The target is a DUF1398 domain-containing protein from a Bdellovibrionales bacterium.

Target sequence: MNKAILEETSTKSLSGEMTFPEVIMKLMSAGVESYRVDLYQNRKTFYMPNGEIYSESFDFQGPMIAADYSKAMLLSALEDIQNKRIDYRAFLKQIMLAGIANYHAYLNGRKVVYMSRNGELHVEDFPSAKK

Starting binder: GNEEVREEAIEILEEAKEELEEALEESEDLEEADEEMIEILIEKIDELIELYKRSSPDDPEKMNEYFDLFFDLIREIVELKLRLERKAQ

Structure prediction before any mutation:
Amino acid sequence: MNKAILEETSTKSLSGEMTFPEVIMKLMSAGVESYRVDLYQNRKTFYMPNGEIYSESFDFQGPMIAADYSKAMLLSALEDIQNKRIDYRAFLKQIMLAGIANYHAYLNGRKVVYMSRNGELHVEDFPSAKK
Amino acid sequence: GNEEVREEAIEILEEAKEELEEALEESEDLEEADEEMIEILIEKIDELIELYKRSSPDDPEKMNEYFDLFFDLIREIVELKLRLERKAQ
Repeated sequence: MNKAILEETSTKSLSGEMTFPEVIMKLMSAGVESYRVDLYQNRKTFYMPNGEIYSESFDFQGPMIAADYSKAMLLSALEDIQNKRIDYRAFLKQIMLAGIANYHAYLNGRKVVYMSRNGELHVEDFPSAKK
Repeated sequence: GNEEVREEAIEILEEAKEELEEALEESEDLEEADEEMIEILIEKIDELIELYKRSSPDDPEKMNEYFDLFFDLIREIVELKLRLERKAQ
């Protein structure tokens, strides 16, 4: 497991130097199966096919996670980051205001699952998987 | 944007090809099935690199198609590398 690549993708995502597709390509090349971002803890956990895990905190200050889930706000944040209207730090703030407590990106499943404080979920497929 | 994603994909594919070529050169005890799989993957890498190089980054349908191919190919390569590592232990 190449922890340096994993750390690089996290750092460069927060700085705006690396986009989501670039992150996904780097993580796939490093053999990552999936990763989870916990917005209560500001913690990112990477899962390898052989059962190894690597977990790190990320340096981020966001709002309190809204008590109620807003799918409309989540979809708006997704549209904005996909069209480069906001960066990743702004995206994280917006999904927390939408009530998202965590999300999990599944590289083999080609989807991201966003989850609220109460277990409401939204599945966002990778662009190629939407067909 | 899409030009940067295309360039990153090509770079990753070229690195993966070099690693697979080294595996073929350095291994005297490679199982025949693994050797055949490595050769197949190298061919697929070359084909996908050519598809990316001929593409326009302004064609989102093609970029999505090639990202899908990239996804499947890299997954196969990673699975093979893990299998070879276990055999080398």

Every structure and outcome here is a computed prediction, with no experiment behind it.

The first step edits the binder's third helix. After N64->F, the binder is predicted to bind about as before. The asparagine rests against target S128, and the larger ring also reaches P127 and A129 on either side. The wider contact brings no clear gain, so the starting binder remains the template, the best design so far and the basis for the next edit.

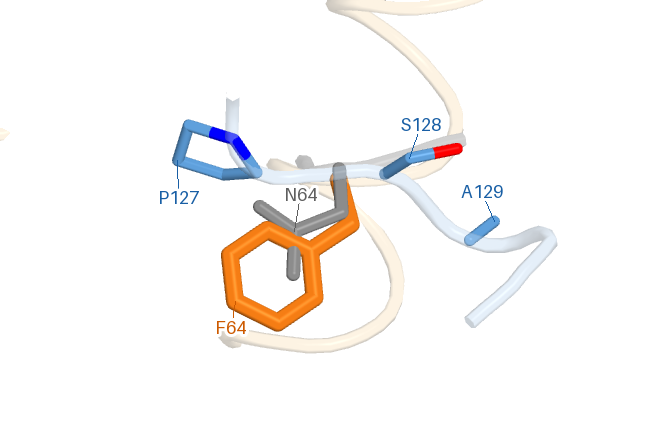
N64->F beside target P127, S128 and A129, with the old side chain in gray, the new one in orange and target residues in blue. The close-ups each come from a single predicted structure, whose polar contacts are dashed; the text follows the consensus of the predictions, so the two can differ.

If the binder undergoes L82->R, farther along the same helix, the complex is expected to form about as readily. Leucine leans on P49 in a target loop. Arginine keeps that contact, and its polar tip adds a hydrogen bond to the backbone of target G31. Such a bond may do little more than replace one to water. The template keeps leucine.

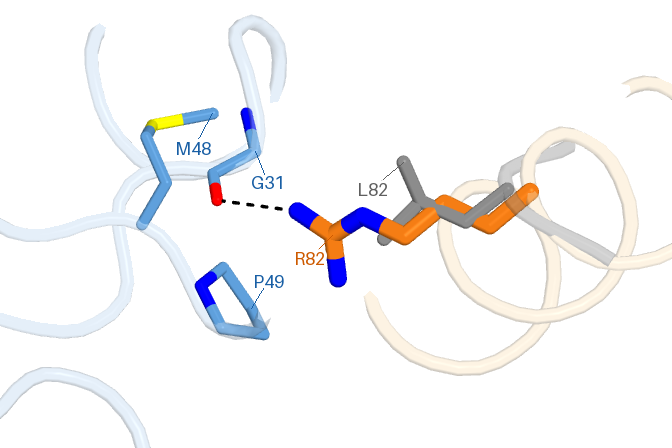
L82->R with target G31, M48 and P49.

Carrying V78->T, the modelled complex appears about as stable as the template's. Threonine has valine's shape with a hydroxyl in place of a methyl, and it loses valine's contact with target G31. Binder L82 also leaves target P49, while binder I12 gains target S29. Those loop contacts seem dispensable here, and the edit is not kept.

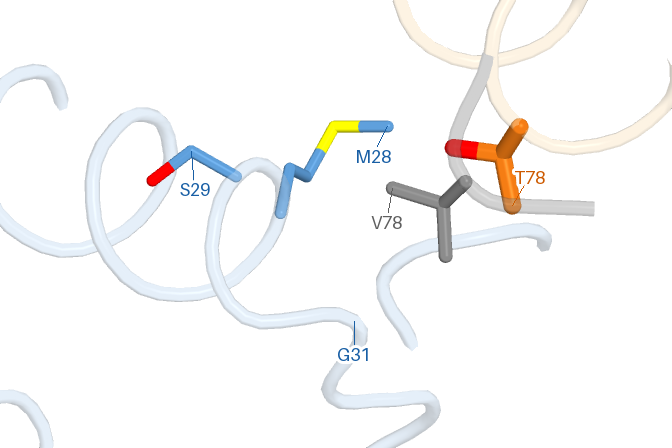
V78->T near target M28, S29 and G31.

After F71->L, in the middle of the third helix, the binder is predicted to bind far more tightly. Both side chains touch target I24, M28, R110 and F126, but the surroundings change. Binder E8 now reaches target M25, binder F67 reaches target I24, and binder R75 lies against target M28, no longer crowding the like charge of target R110. The smaller, more flexible leucine probably fills this largely hydrophobic site while letting its neighbors settle closer. This design becomes the template.

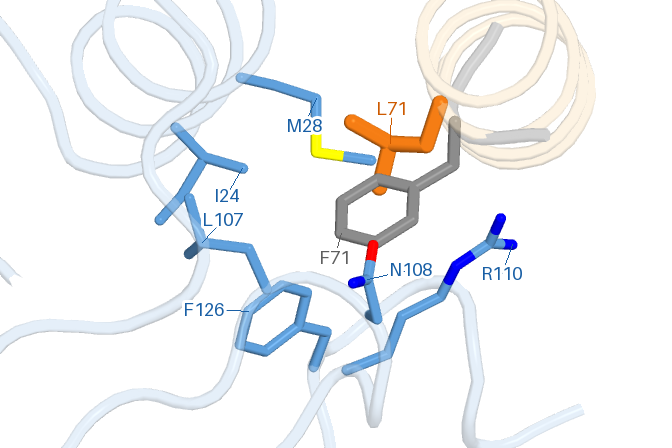
F71->L among target I24, M28, L107, N108, R110 and F126.

If the binder undergoes A9->M, I12->T and I74->K together, the complex is expected to form far less readily. In the template, A9 and I12 of the first helix meet target M25, I12 also meets S29, and I74 covers target M28 and S29. The variant cannot be placed reliably on the target. Adding bulk, a hydroxyl and a charge could each disturb this nonpolar patch, and their effects cannot be separated. All are dropped.

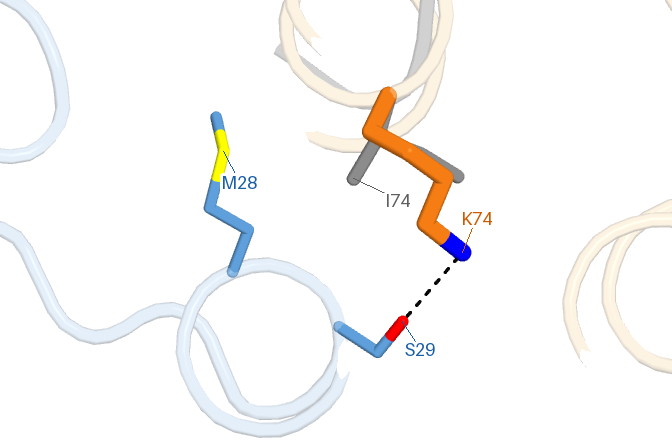
I74->K beside target M28 and S29.

Carrying R75->K, the complex appears as stable as the template's in the prediction. Lysine lies along target M28 and N108 just as arginine does. Both offer a long hydrocarbon stem and a positive tip, so arginine's particular head group seems unnecessary. The template is unchanged.

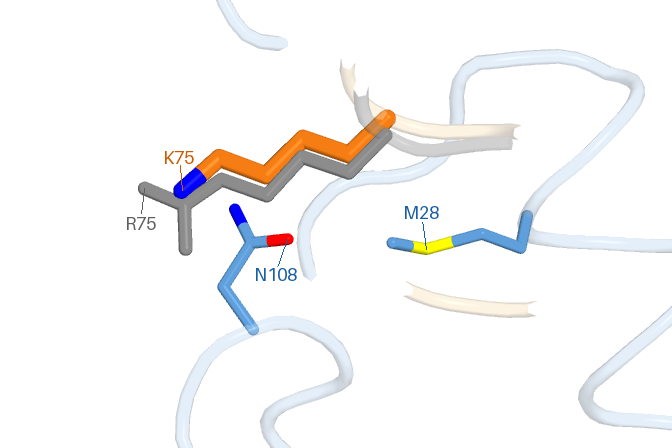
R75->K beside target M28 and N108.

After M37->T, the binder's predicted affinity stays about the same. This position is in the second helix, and neither residue makes lasting contact with the target, so there is little at the interface to gain or lose. Methionine stays.

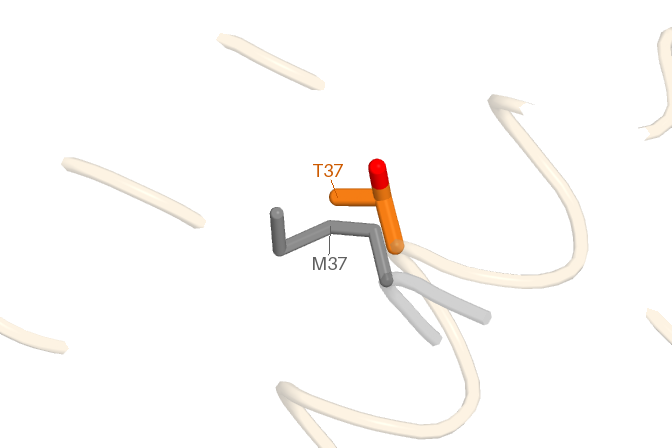
M37->T, with no target residue close enough to be drawn.

If the binder undergoes F67->Q, I74->M and V78->S, the modelled complex forms less readily. The F67 ring spreads over target P21, I24 and M25. Glutamine hydrogen-bonds to the backbone of P21 but gives up I24 and M25. M74 keeps isoleucine's partners, target M28 and S29, while S78 only grazes target G31. Binder V5 and R75 also lose target P21 and M28, respectively. Reduced hydrophobic cover is a plausible cause, though no single edit can be blamed, and none is kept.

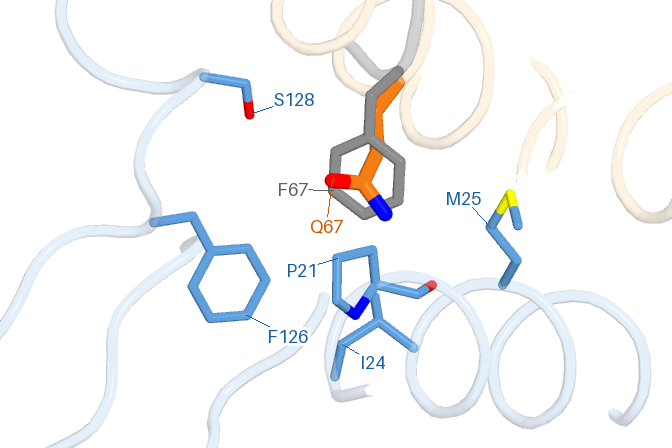
F67->Q with target P21, I24, M25, F126 and S128.

Carrying L71->F, I74->V and R75->Q, the computed complex appears far less stable than the template's. These binder positions all border target M28, and with the edits no dependable binding arrangement emerges. Restoring phenylalanine reverses the earlier gain, which makes it a natural suspect. Yet the starting binder docks with F71, so the shorter valine or the glutamine may contribute as well. The template stands.

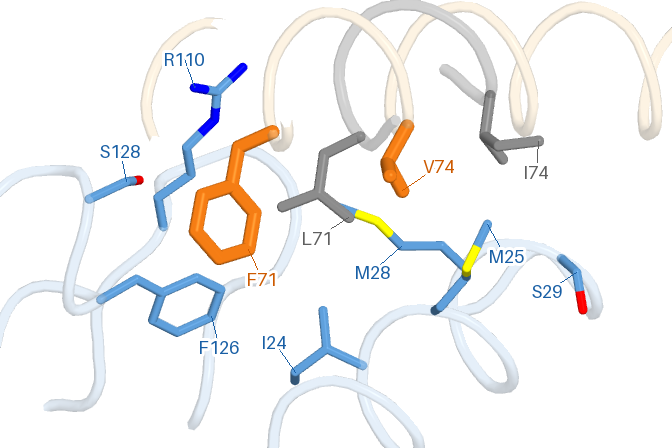
L71->F and I74->V with target I24, M25, M28, S29, R110, F126 and S128.

After F67->Y, the binder is expected to bind much as before. Tyrosine keeps a ring against target P21 and M25 and adds a hydrogen bond to the P21 backbone, but lets go of target I24. In the first helix, binder V5 loses target P21 and E22, and binder A9 loses M25. Gains and losses may simply cancel, and the template retains phenylalanine.

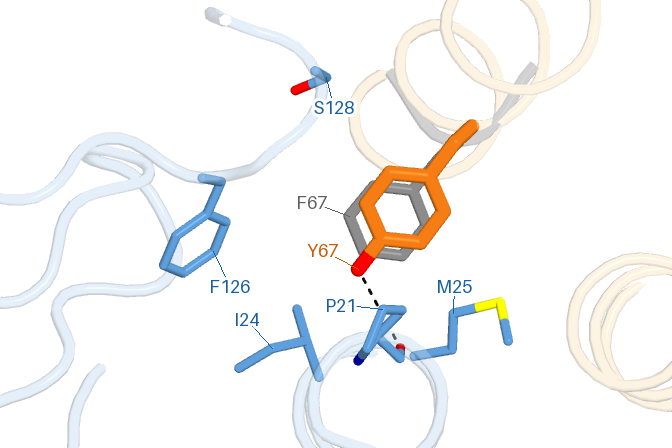
F67->Y with target P21, I24, M25, F126 and S128.

If the binder undergoes R75->Q alone, the complex is predicted to form about as readily. Arginine rests on target M28 and N108, whereas the shorter, neutral glutamine only brushes them and R110. Binder I12 picks up target K26. A positive charge seems optional here, and this edit by itself does not reproduce the loss seen when it came with L71->F and I74->V. It is not adopted at this step.

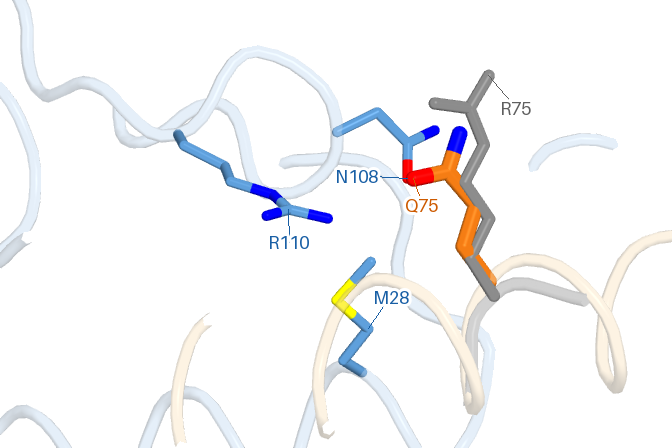
R75->Q near target M28, N108 and R110.

Carrying N64->K, F67->G and D68->H, the modelled complex appears far less stable, and the binder finds no well-defined position. In the template, N64 touches target S128, F67 covers target P21, I24 and M25, and D68 forms a salt bridge with target R110 and a hydrogen bond with S128. Glycine removes the ring and tends to weaken a helix, while histidine and lysine make this stretch less negative near R110. Any of these could matter, and all are discarded.

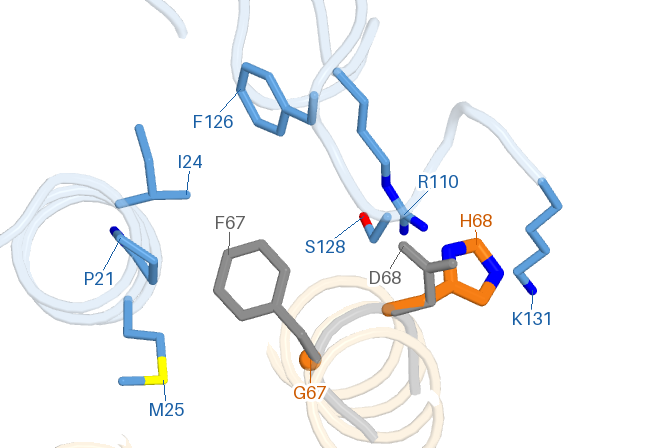
F67->G and D68->H, with the variant laid onto the earlier design's pose, near target P21, I24, M25, R110, F126 and S128.

After E4->R, early in the first helix, predicted binding is about the same. Glutamate sits near the like charge of target E22. Arginine turns that into a salt bridge and hydrogen-bonds to the backbone of target E17, although binder V5 loses touch with E22. Charge pairs at an interface's edge often yield little because water screens them, which may be the case here. The template keeps E4.

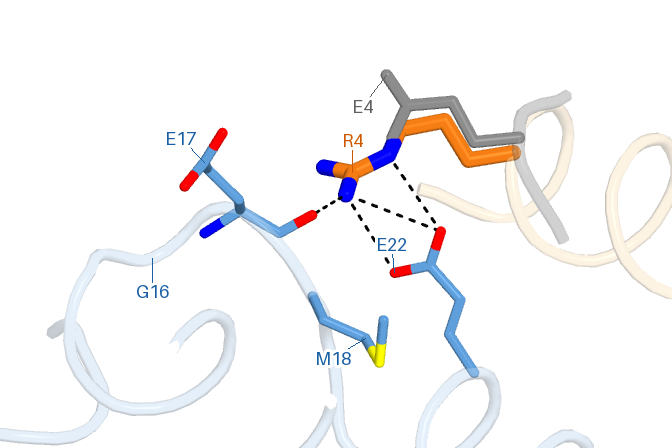
E4->R with target G16, E17, M18 and E22.

If the binder undergoes E8->L, P60->N and R75->Q, the complex is expected to form more readily. In the first helix, leucine keeps glutamate's contacts with target M25 and K26 and extends to E22. Binder E4 no longer sits near target E22, and binder V5 leaves P21 and E22. Position 60 stays clear of the target, and Q75 keeps target M28 and N108.

Leucine suits a methionine flanked by the hydrocarbon stems of charged residues, and R75->Q alone changed little, so E8->L is an appealing explanation. It is never tried alone, however, and P60->N could act through the binder's own fold. All three edits enter the template.

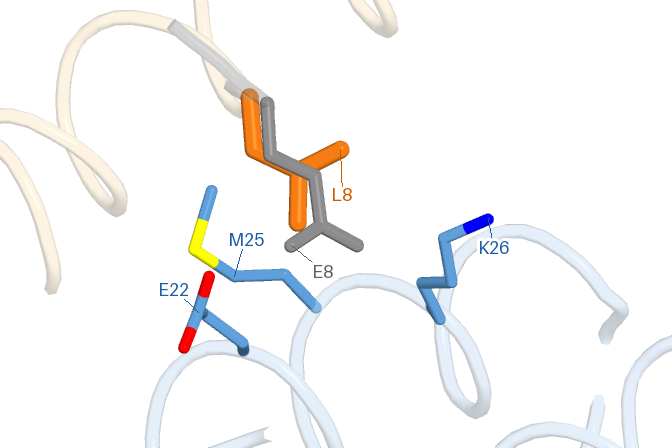
E8->L against target E22, M25 and K26.

Carrying I12->Y, N64->V and I74->Y, the complex appears far less stable than the new template's in the prediction. Y12 trades target M25 for M28 while keeping S29. Y74 reaches beyond target M28 to L107 and N108, and V64 adds target A129 to S128. Binder V5 regains target P21, and binder V78 loses G31. The new contacts do not account for the drop, though two bulky rings around M28 may spoil the fit. None of the edits is kept.

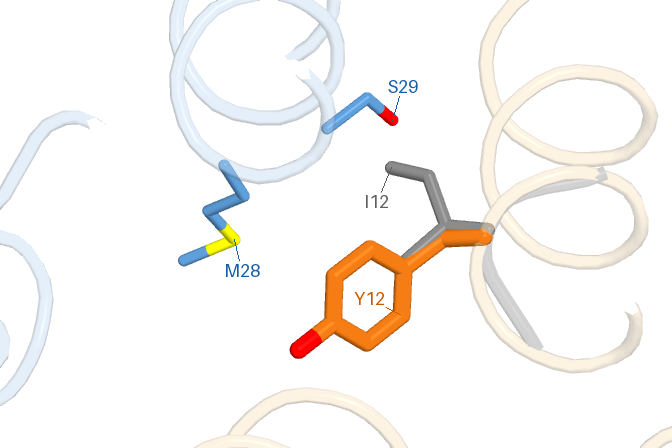
I12->Y beside target M28 and S29, with the old binder laid onto the new pose.

After F67->Y, now made on the template with L8, N60 and Q75, the binder is predicted to bind more tightly. Tyrosine again gives up target I24, keeps P21 and M25, and hydrogen-bonds to the P21 backbone. This time the first helix loses no contacts. Binder Q75 also gains a hydrogen bond to target R110, while binder D68 loses its salt bridge to that residue. The same edit was neutral earlier, so its value seems to depend on its neighbors. Y67 joins the template.

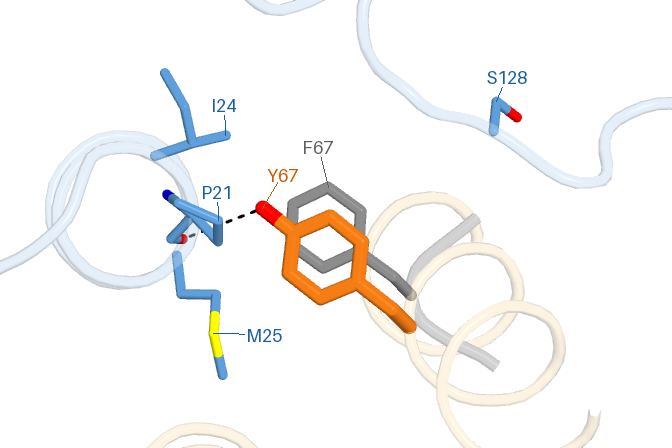
F67->Y with target P21, I24, M25 and S128.

If the binder undergoes N64->Y, the modelled complex forms about as readily. Asparagine has no persistent target partner in this template. Tyrosine reaches target A129, while binder I12 slips off target S29. As with phenylalanine, a ring here adds contact without evident benefit, and asparagine stays.

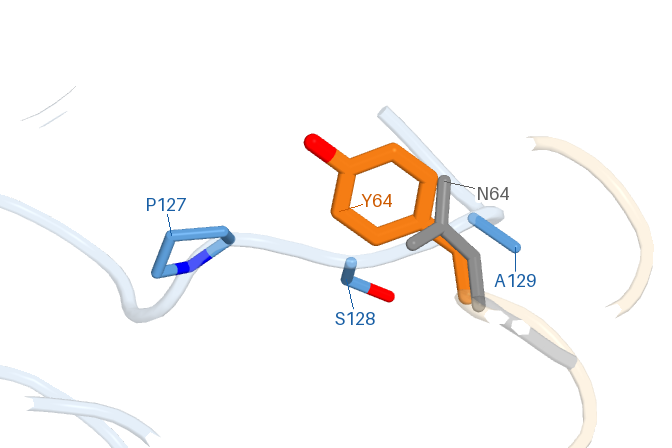
N64->Y near target P127, S128 and A129.

Carrying G1->A, the computed complex appears as stable as the template's. Either residue at the tip of the binder only skims target K84, and an extra methyl on a probably mobile chain end has little to grip. Glycine remains.

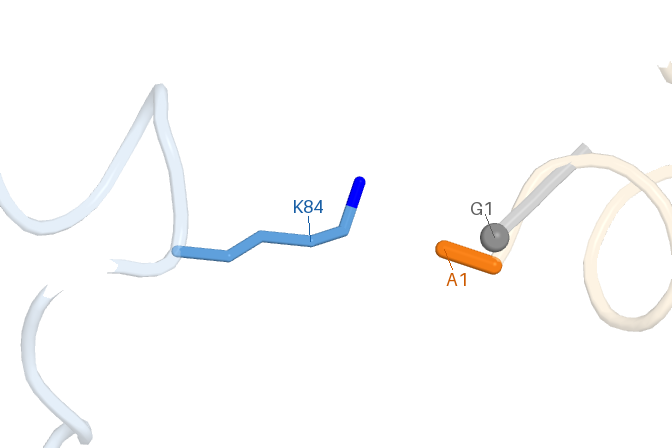
G1->A near target K84.

After L8->K, Y67->D and V78->T, the binder is predicted to bind far more loosely, with no trustworthy placement on the target. L8 had covered target E22, M25 and K26, Y67 had held target P21 and M25, and V78 had touched target G31. V78->T was tolerated on the starting binder, so suspicion falls on the two charges introduced beside M25, though neither is isolated. The edits are dropped.

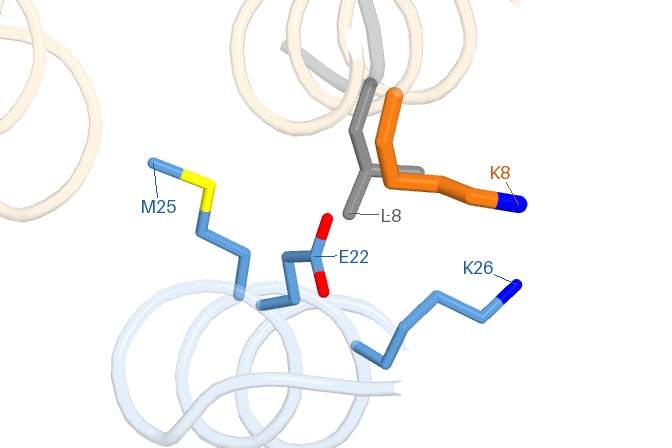
L8->K beside target E22, M25 and K26.

The best design overall carries E8->L, P60->N, F67->Y, F71->L and R75->Q. Its interface is modelled with confidence, and it is predicted to bind far better than the starting binder.

Final sequence: GNEEVRELAIEILEEAKEELEEALEESEDLEEADEEMIEILIEKIDELIELYKRSSPDDNEKMNEYYDLFLDLIQEIVELKLRLERKAQ

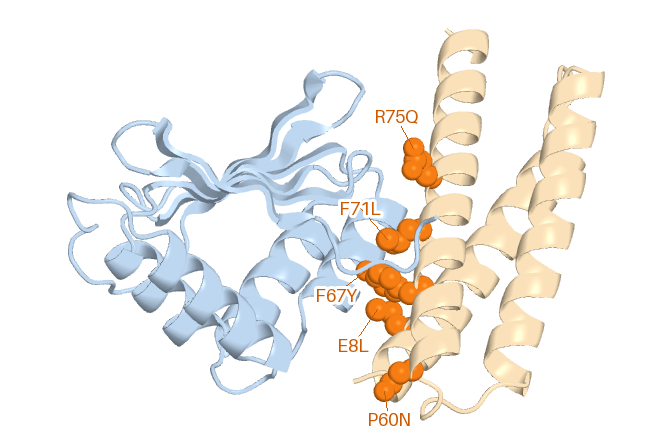
The whole final complex, with the target in pale blue, the binder in pale orange and side chains that differ from the start as orange spheres.

For this target, the predictions favor a close, mostly hydrophobic fit between the binder's first and third helices and the target helix bearing P21, I24, M25 and M28. Binder V5, L8, I12, Y67 and F70 surround target M25, while binder L71 and I74 cover target M28. The clearest preference is leucine over phenylalanine at binder position 71. Position 67 does well with an aromatic ring, and tyrosine, which bonds to the target P21 backbone, is favored once L8, N60 and Q75 are present.

Polar side chains suit the area around target R110. In the best design, binder D72 forms a salt bridge with it, Q75 hydrogen-bonds to it, and nearby D68 bonds to target S128. Binder position 75 tolerates arginine, lysine or glutamine. The single edits at binder positions 1, 4, 37, 64, 78 and 82 make little predicted difference, even when they add a hydrogen bond or salt bridge.

The predictions disfavor designs that put charges at binder positions 8, 67 or 74 in place of nonpolar contacts, remove the ring at 67, or crowd 12 and 74 with tyrosines. Those warnings come from combined edits, so they say more about the patch than about any one residue: keep the side chains over target M25 and M28 largely nonpolar, and size them to fit.